A valine on one of the target's helices lies at the heart of this site, a small hydrophobic foothold in a surface rich in charged side chains. The target is a pyridoxamine 5'-phosphate oxidase family protein from Halorubellaceae, possibly a single domain of it, and the binder is a 66-residue minibinder. Every structure and binding effect here is inferred by computation, not observed in an experiment.

Target sequence: MADVRSVSLTATEIEGFLGDGGTGVLAVARDDEPYAFPVSYGFDADDGEFYLRLGYDDDSAKAAFVDEPCPAQLVVYEEATDGDGSLDIKSVVATGDLVRIPKDELTPEDVERLGKARTPEFEVWEQAKADIEFTVNKLVPESITGRRNVSERADSSV

Starting binder: VRFRSRSEAEEFEEELAEARRNIARILFGGDPKDPNSEDGRIAIRLLREAARRIFERFRRRRRRRR

In silico complex, binder last:
Amino acid sequence: MADVRSVSLTATEIEGFLGDGGTGVLAVARDDEPYAFPVSYGFDADDGEFYLRLGYDDDSAKAAFVDEPCPAQLVVYEEATDGDGSLDIKSVVATGDLVRIPKDELTPEDVERLGKARTPEFEVWEQAKADIEFTVNKLVPESITGRRNVSERADSSV
Amino acid sequence: VRFRSRSEAEEFEEELAEARRNIARILFGGDPKDPNSEDGRIAIRLLREAARRIFERFRRRRRRRR
């Protein structure tokens, strides 16, 4: 049985894990109703802020969160097997407010940060993308915490 | 206009093209917009500002070459 421990990541380790951007799960809530969905994000390490491009149709539940700040969490999780067979699990949770950036207030820096989230769109549906509206949002964290498991490799038979 | 460094000009154009694609993707989902529309004017502003930033980076490279 592997000895599994969870340790906090330092600020430097968090920045290294997030890099300039990646993928994660954005969780939002309104009136105690949670809603979560996958996103691509850009990360600005200097300000500790995340940049998101959110797509939704006119009736999507996400539309209720677009125009006003709302509490949100971004969860970034990675699982990898090291060369010695050890399972390396890292996660980062950013907690704060999700705010919209109006298009006419975007800066070239904002566009660059969003451009670092170059992963393909998560949606692989055959719906026409012309019916999907996009907003640019920023997650302004009150906290960013990271964890890493320290363990021996788990046997694939377990 | 005369090009002193073909490689430099090609790099500038490639970076500018990438900025243009990012602006289109972020603002319009990749769809082109009428340059006289509000979205088109925003895109032109952002592209002009991106071009200035790219040019400044090439200027700093010239200062380091001796």

That valine is target V111, and both binder helices converge on it, the first through I23 and I26, the second through L46. On either side, binder D39 forms a salt bridge with target K103, and binder R53 with target E112. The target has an R53 of its own, which I always label as such. Replacements are all in the binder, and each candidate is built on the current lead, the best design so far.

## Candidate 1: positions 25, 26, 39 and 50

We begin with R25→Q/I26→M/D39→L/A50→E. R25 grazes target R53, L114 and G115, I26 rests against target V111 and L114, D39 pairs with K103, and A50 just reaches P108. The combination weakens predicted binding, and no reliable pose emerges. Losing a salt bridge while reshaping a central hydrophobic contact could explain this, but the replacements cannot be separated.

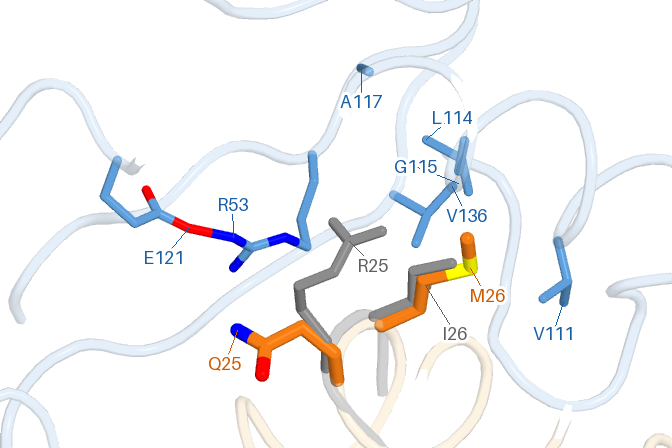
I26→M and R25→Q, laid onto the earlier pose near target R53, V111, L114 and G115, with old side chains gray, new ones orange and target residues blue. Only one of the repeated predictions is pictured each time, with dashes for its possible hydrogen bonds; the text goes by what most predictions agree on, which may be fewer bonds.

## Candidate 2: position 18

E18→Q removes a charge from a first-helix residue with no persistent target contact. The computed effect on binding is neutral. The glutamine finds no partner either, which probably explains the tie, although binder L27 shifts from target K103 to L106.

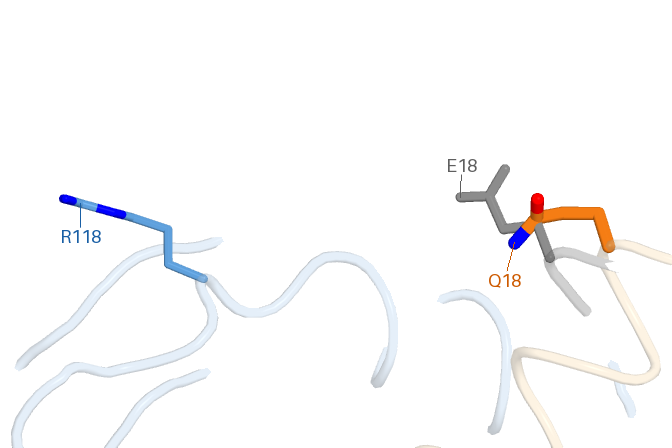
E18→Q, shown with target R118.

## Candidate 3: positions 23, 25, 27 and 42

In I23→Q/R25→Q/L27→Q/I42→R, the outgoing I23 touches target V111, R25 skims target R53, L114 and G115, L27 leans on K103, and I42 on K103 and D104. Introduced into this binder, the set is a predicted setback for binding, with no dependable placement on the target. Making three hydrophobic contact residues polar at once plausibly costs too much buried surface.

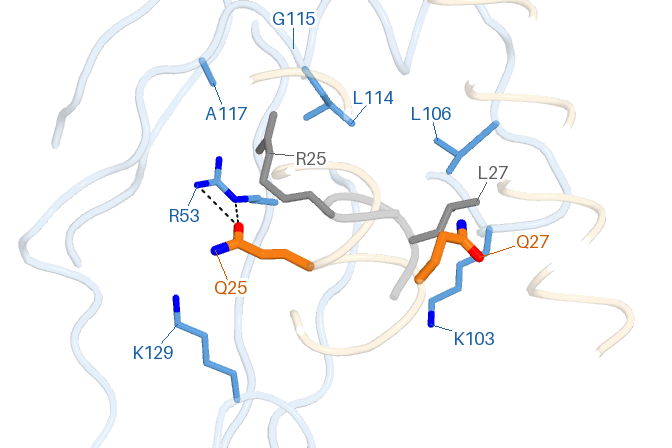
R25→Q and L27→Q, with target R53, K103, L106 and L114.

## Candidate 4: position 53

R53→Y replaces the second-helix arginine that lies across target P108 and E109 and pairs with E112. Against the current lead, this variant wins on predicted affinity by a wide margin. Tyrosine keeps the P108 and E109 contacts and hydrogen-bonds to E112, while binder R57 takes over the salt bridge. A less polar side chain probably makes a better cover for the proline. Y53 is carried forward.

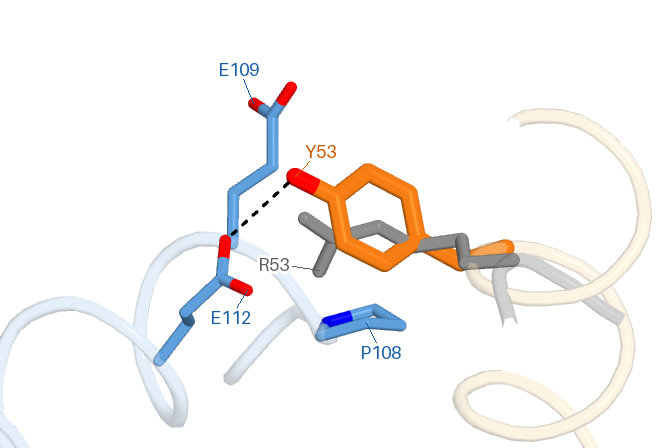
R53→Y, with target P108, E109 and E112.

## Candidate 5: position 23

I23→M exchanges a branched side chain resting on target V111 for a longer, unbranched one. It weakens binding in the model. Methionine still touches V111, so the contacts do not explain the loss; perhaps the stiffer isoleucine fits more snugly.

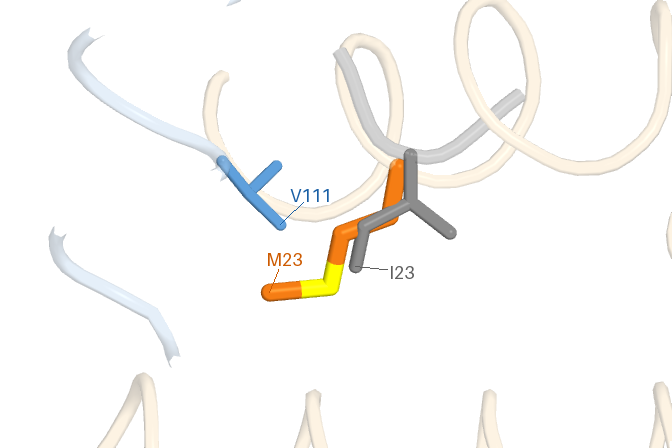
I23→M, with target V111.

## Candidate 6: position 25

R25→W alters a residue that makes only glancing contact with target R53, G115 and T119. The predicted effect on binding is strongly positive. Tryptophan settles against target R53, A117 and R118, with a hydrogen bond involving backbone to that R53. Target R118 also gains a salt bridge to binder E18 and a hydrogen bond to N22, though it now sits near the like-charged R21.

A broad aromatic ring is a natural partner for arginines, and it likely suits this positive patch better than another positive charge does. W25 joins the lead.

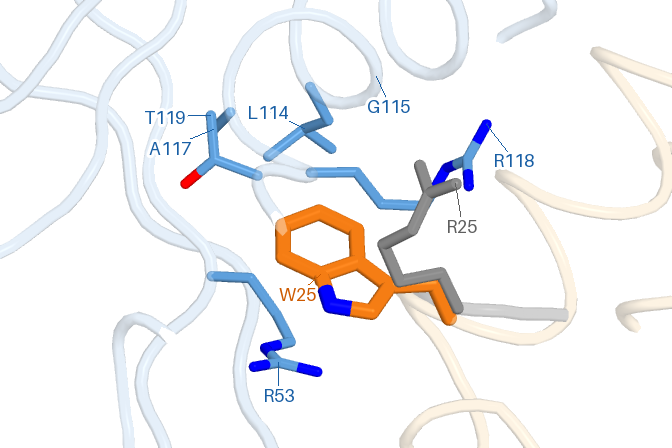
R25→W, with target R53, G115, A117, R118 and T119.

## Candidate 7: position 49

E49→Q neutralizes a side chain lying against target P108. For modelled binding, it is a neutral change. Glutamine keeps the contact, suggesting that the charge matters little here. Elsewhere, binder R45 loses a hydrogen bond to the backbone of target K103, and binder E15 approaches target E112. The lead keeps E49.

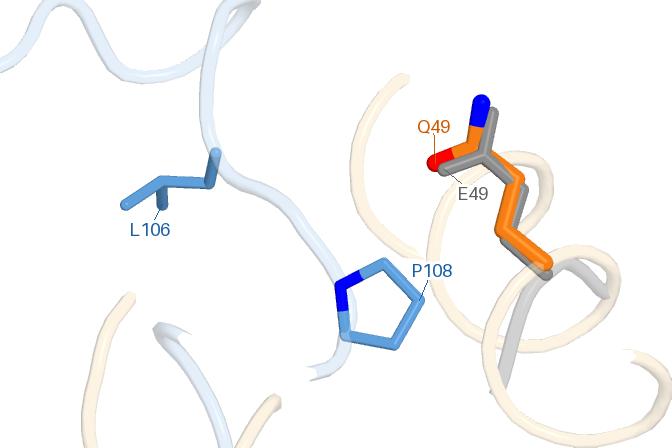
E49→Q, with target L106 and P108.

## Candidate 8: position 26

I26→E puts a carboxylate where isoleucine meets target V111 and L114. The variant loses heavily to the current lead on predicted affinity. Glutamate still touches L114 and gains a salt bridge to target R53, but leaves V111. Binder I23 also loses V111, and N22 its bond to R118, while W25 and L27 pick up other contacts. The new ion pair apparently cannot pay for disturbing the hydrophobic centre.

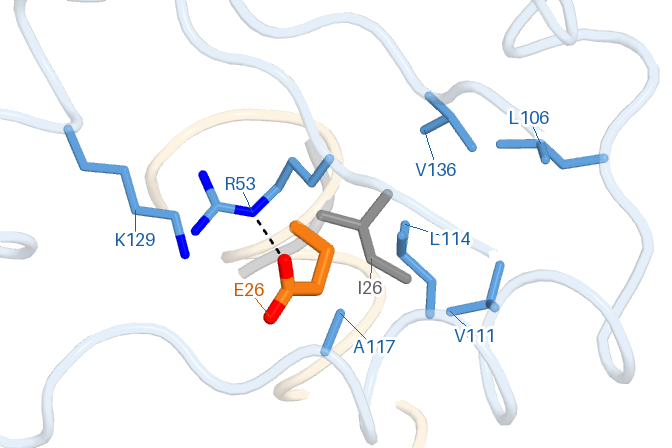
I26→E, with target R53, V111 and L114 among the surrounding residues.

## Candidate 9: positions 22, 33, 50 and 56

Next is N22→D/K33→G/A50→S/E56→R. N22 touches target G115 and hydrogen-bonds to R118, K33 and A50 brush target A130 and P108 respectively, and E56 has no lasting partner. Together these improve predicted binding. D22 turns the hydrogen bond into a salt bridge, S50 still only brushes P108, and G33 and R56 make no regular contact. Binder D39 also nestles against target K103. The new salt bridge is a tempting explanation, but this candidate cannot assign credit. All four replacements are kept.

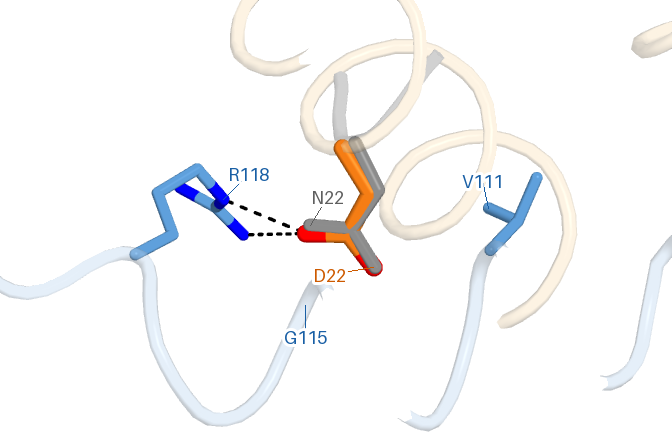
N22→D, with target V111, G115 and R118.

## Candidate 10: positions 22, 31, 50 and 53

D22→N/D31→P/S50→N/Y53→R changes the residue at target G115 and R118, a loop contact with K129, a slight contact with P108, and the cover over P108 and E109. The computed effect on binding is strongly negative. N22 returns to a hydrogen bond, P31 leaves K129, and D39 sits less closely on K103. N50 gains firmer contact with P108, and binder R53 pairs with both E109 and E112, yet the design still falls behind. Undoing the tyrosine is a likely contributor, given candidate 4.

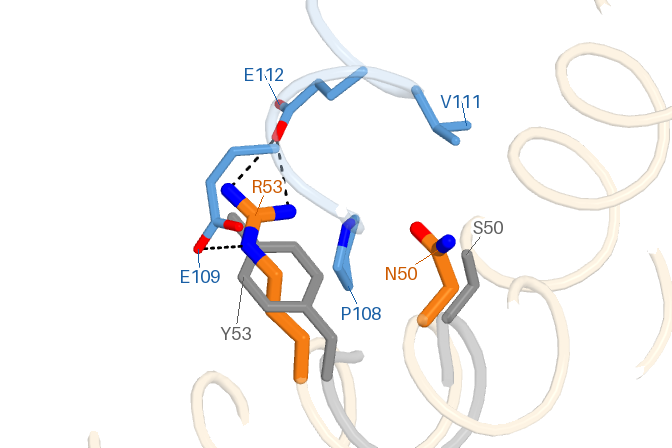
Y53→R and S50→N, with target P108, E109, V111 and E112.

## Candidate 11: position 18

E18→I removes a glutamate that now forms a salt bridge with target R118. It has essentially no effect on predicted binding. Isoleucine makes no sustained contact, while binder R21 comes to rest against R118. The bridge seems dispensable, perhaps because D22 still pairs with that arginine. E18 stays.

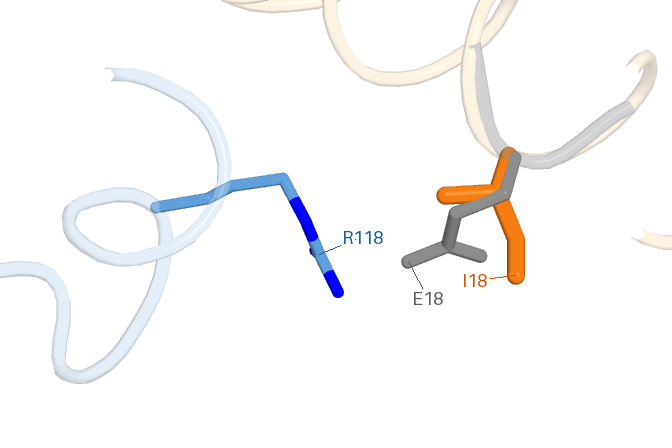
E18→I, with target R118.

## Candidate 12: positions 18, 22, 28 and 29

With E18→Q/D22→E/F28→I/G29→S, we alter both acidic partners of target R118, a phenylalanine that grazes target K129 and F134, and a glycine whose backbone hydrogen-bonds to K129. This is a large setback for modelled binding. Both bridges to R118 vanish, although E22 still touches G115. I28 only skims F134, and S29 loses the K129 bond and brushes K103. W25 gains target L114, while D39 loosens on K103. Releasing R118 and K129 together may be the cost, and glycine may allow a loop shape that serine resists.

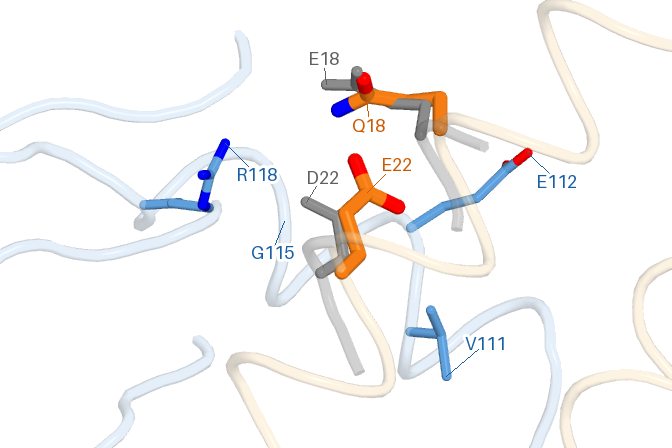
D22→E and E18→Q, with target V111, E112, G115 and R118.

## Candidate 13: position 53

Y53→L swaps the ring over target P108 and E109 for an aliphatic side chain. The variant ties with the current lead on predicted affinity. Leucine keeps both contacts, so neither the aromatic ring nor its hydroxyl seems essential. What the two residues share, and arginine lacks, is uncharged hydrophobic bulk. The lead retains Y53.

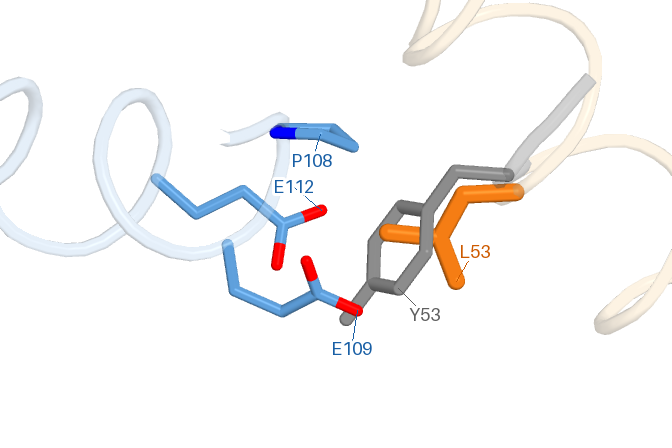
Y53→L, with target P108, E109 and E112.

## Candidate 14: positions 18, 22, 39 and 46

In E18→R/D22→G/D39→N/L46→F, the first two outgoing residues pair with target R118, D39 pairs with K103, and L46 fits against L106, T107 and V111. The set sharply weakens predicted binding, leaving no trustworthy pose. Three salt bridges are removed, a positive charge is placed near R118, and a larger ring may crowd the centre. Any of these could contribute.

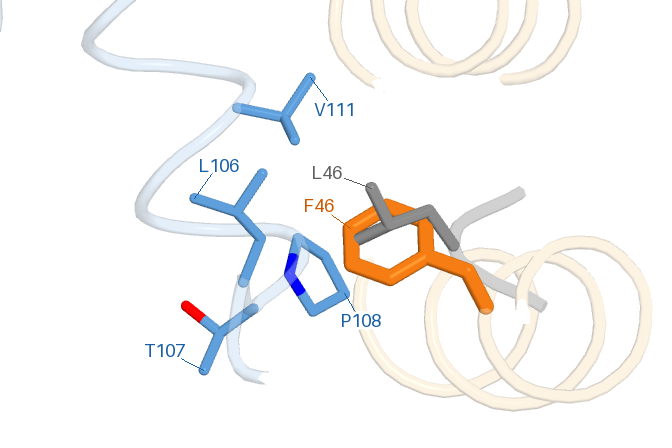
L46→F, with target L106, T107, P108 and V111.

## Candidate 15: position 22

D22→N, on its own, reverts the residue that touches target G115 and pairs with R118. The expected effect on binding is neutral. Asparagine keeps G115 and hydrogen-bonds to R118, which apparently suffices. The charge at position 22 is therefore unlikely to explain, by itself, either the gain in candidate 9 or the loss in candidate 10. D22 remains.

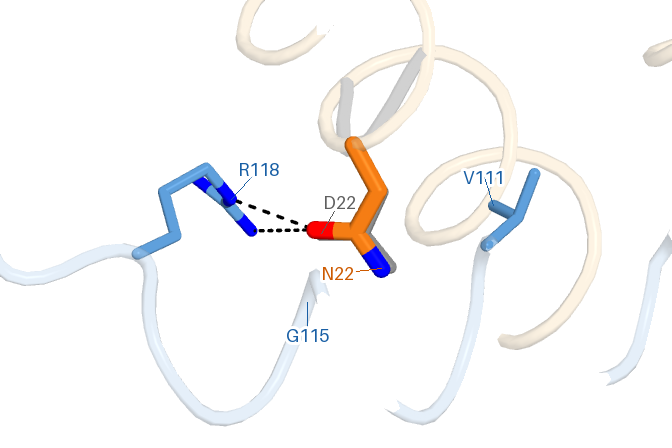
D22→N, with target V111, G115 and R118.

## Candidate 16: positions 4, 14, 31 and 53

R4→L/E14→R/D31→P/Y53→R alters two residues with no stable target contact, along with D31 on target K129 and Y53 on P108 and E109. In this binder, the combination is a predicted setback for binding. L4 and R14 find no partners, P31 loses K129, and binder R53 again bridges to E109 and E112. As in candidate 10, those extra ion pairs bring no overall gain, but the arginine's effect is entangled with the proline's.

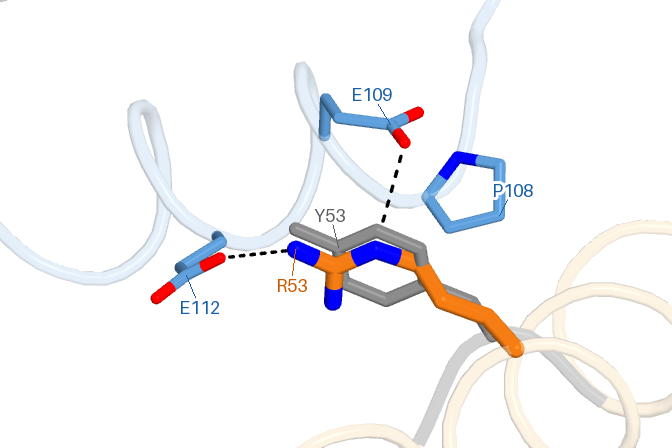
Y53→R, with target P108, E109 and E112.

## Candidate 17: position 21

R21→K changes a positive side chain that sits close to the equally positive target R118. Against the current lead, the variant ties on computed affinity. Lysine lies against R118, and binder E15 moves near target E112. With the charge conserved, any repulsion is probably little changed, and R21 stays.

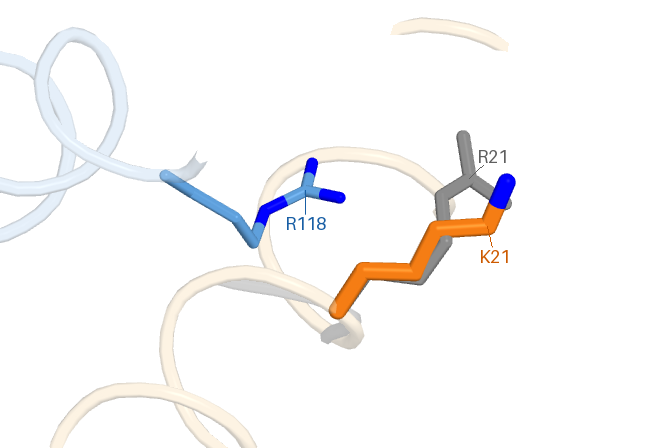
R21→K, with target R118.

## What the target wants

The best design overall is candidate 9, carrying N22→D/R25→W/K33→G/A50→S/R53→Y/E56→R. Its predicted binding is far better than the starting binder's, and its interface is modelled with confidence.

Final binder: VRFRSRSEAEEFEEELAEARRDIAWILFGGDPGDPNSEDGRIAIRLLRESARYIFRRFRRRRRRRR

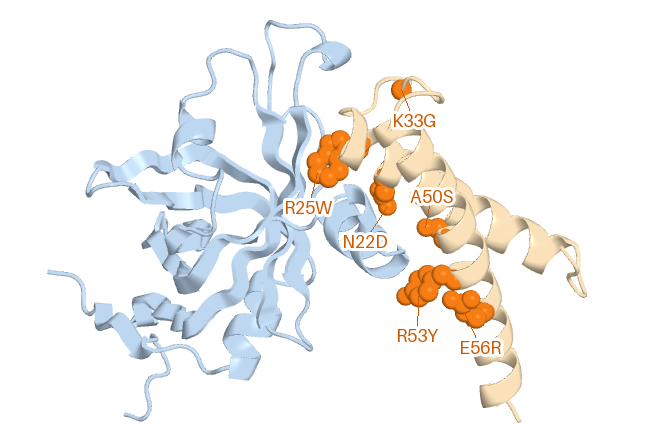
The whole final complex, with the target pale blue, the binder pale orange and side chains that differ from the start as orange spheres.

The predictions favor a hydrophobic centre, with binder I23, I26 and L46 gathered around target V111, and L27 and I42 beside K103. Isoleucine does better than methionine at 23 and far better than glutamate at 26; the other positions were changed only in groups. The large gains come at the flanks: tryptophan at 25 against target R53, A117 and R118, and an uncharged, hydrophobic residue at 53, tyrosine or leucine, over P108 and E109.

Polar contacts surround this centre. Binder position 22 accepts aspartate or asparagine toward target R118, and positions 18, 21 and 49 tolerate the single replacements tried. Binder G29 and D31 at target K129, D39 at K103, R45 at the backbone of D104 and L106, and R57 at E112 are sensible to keep, though none was tested alone.

The predictions argue against making the centre polar, stripping the partners of target R118 and K103 or K129 together, and returning arginine to binder positions 25 or 53. Even on this charged surface, they favor well-fitted hydrophobic contact over an additional salt bridge.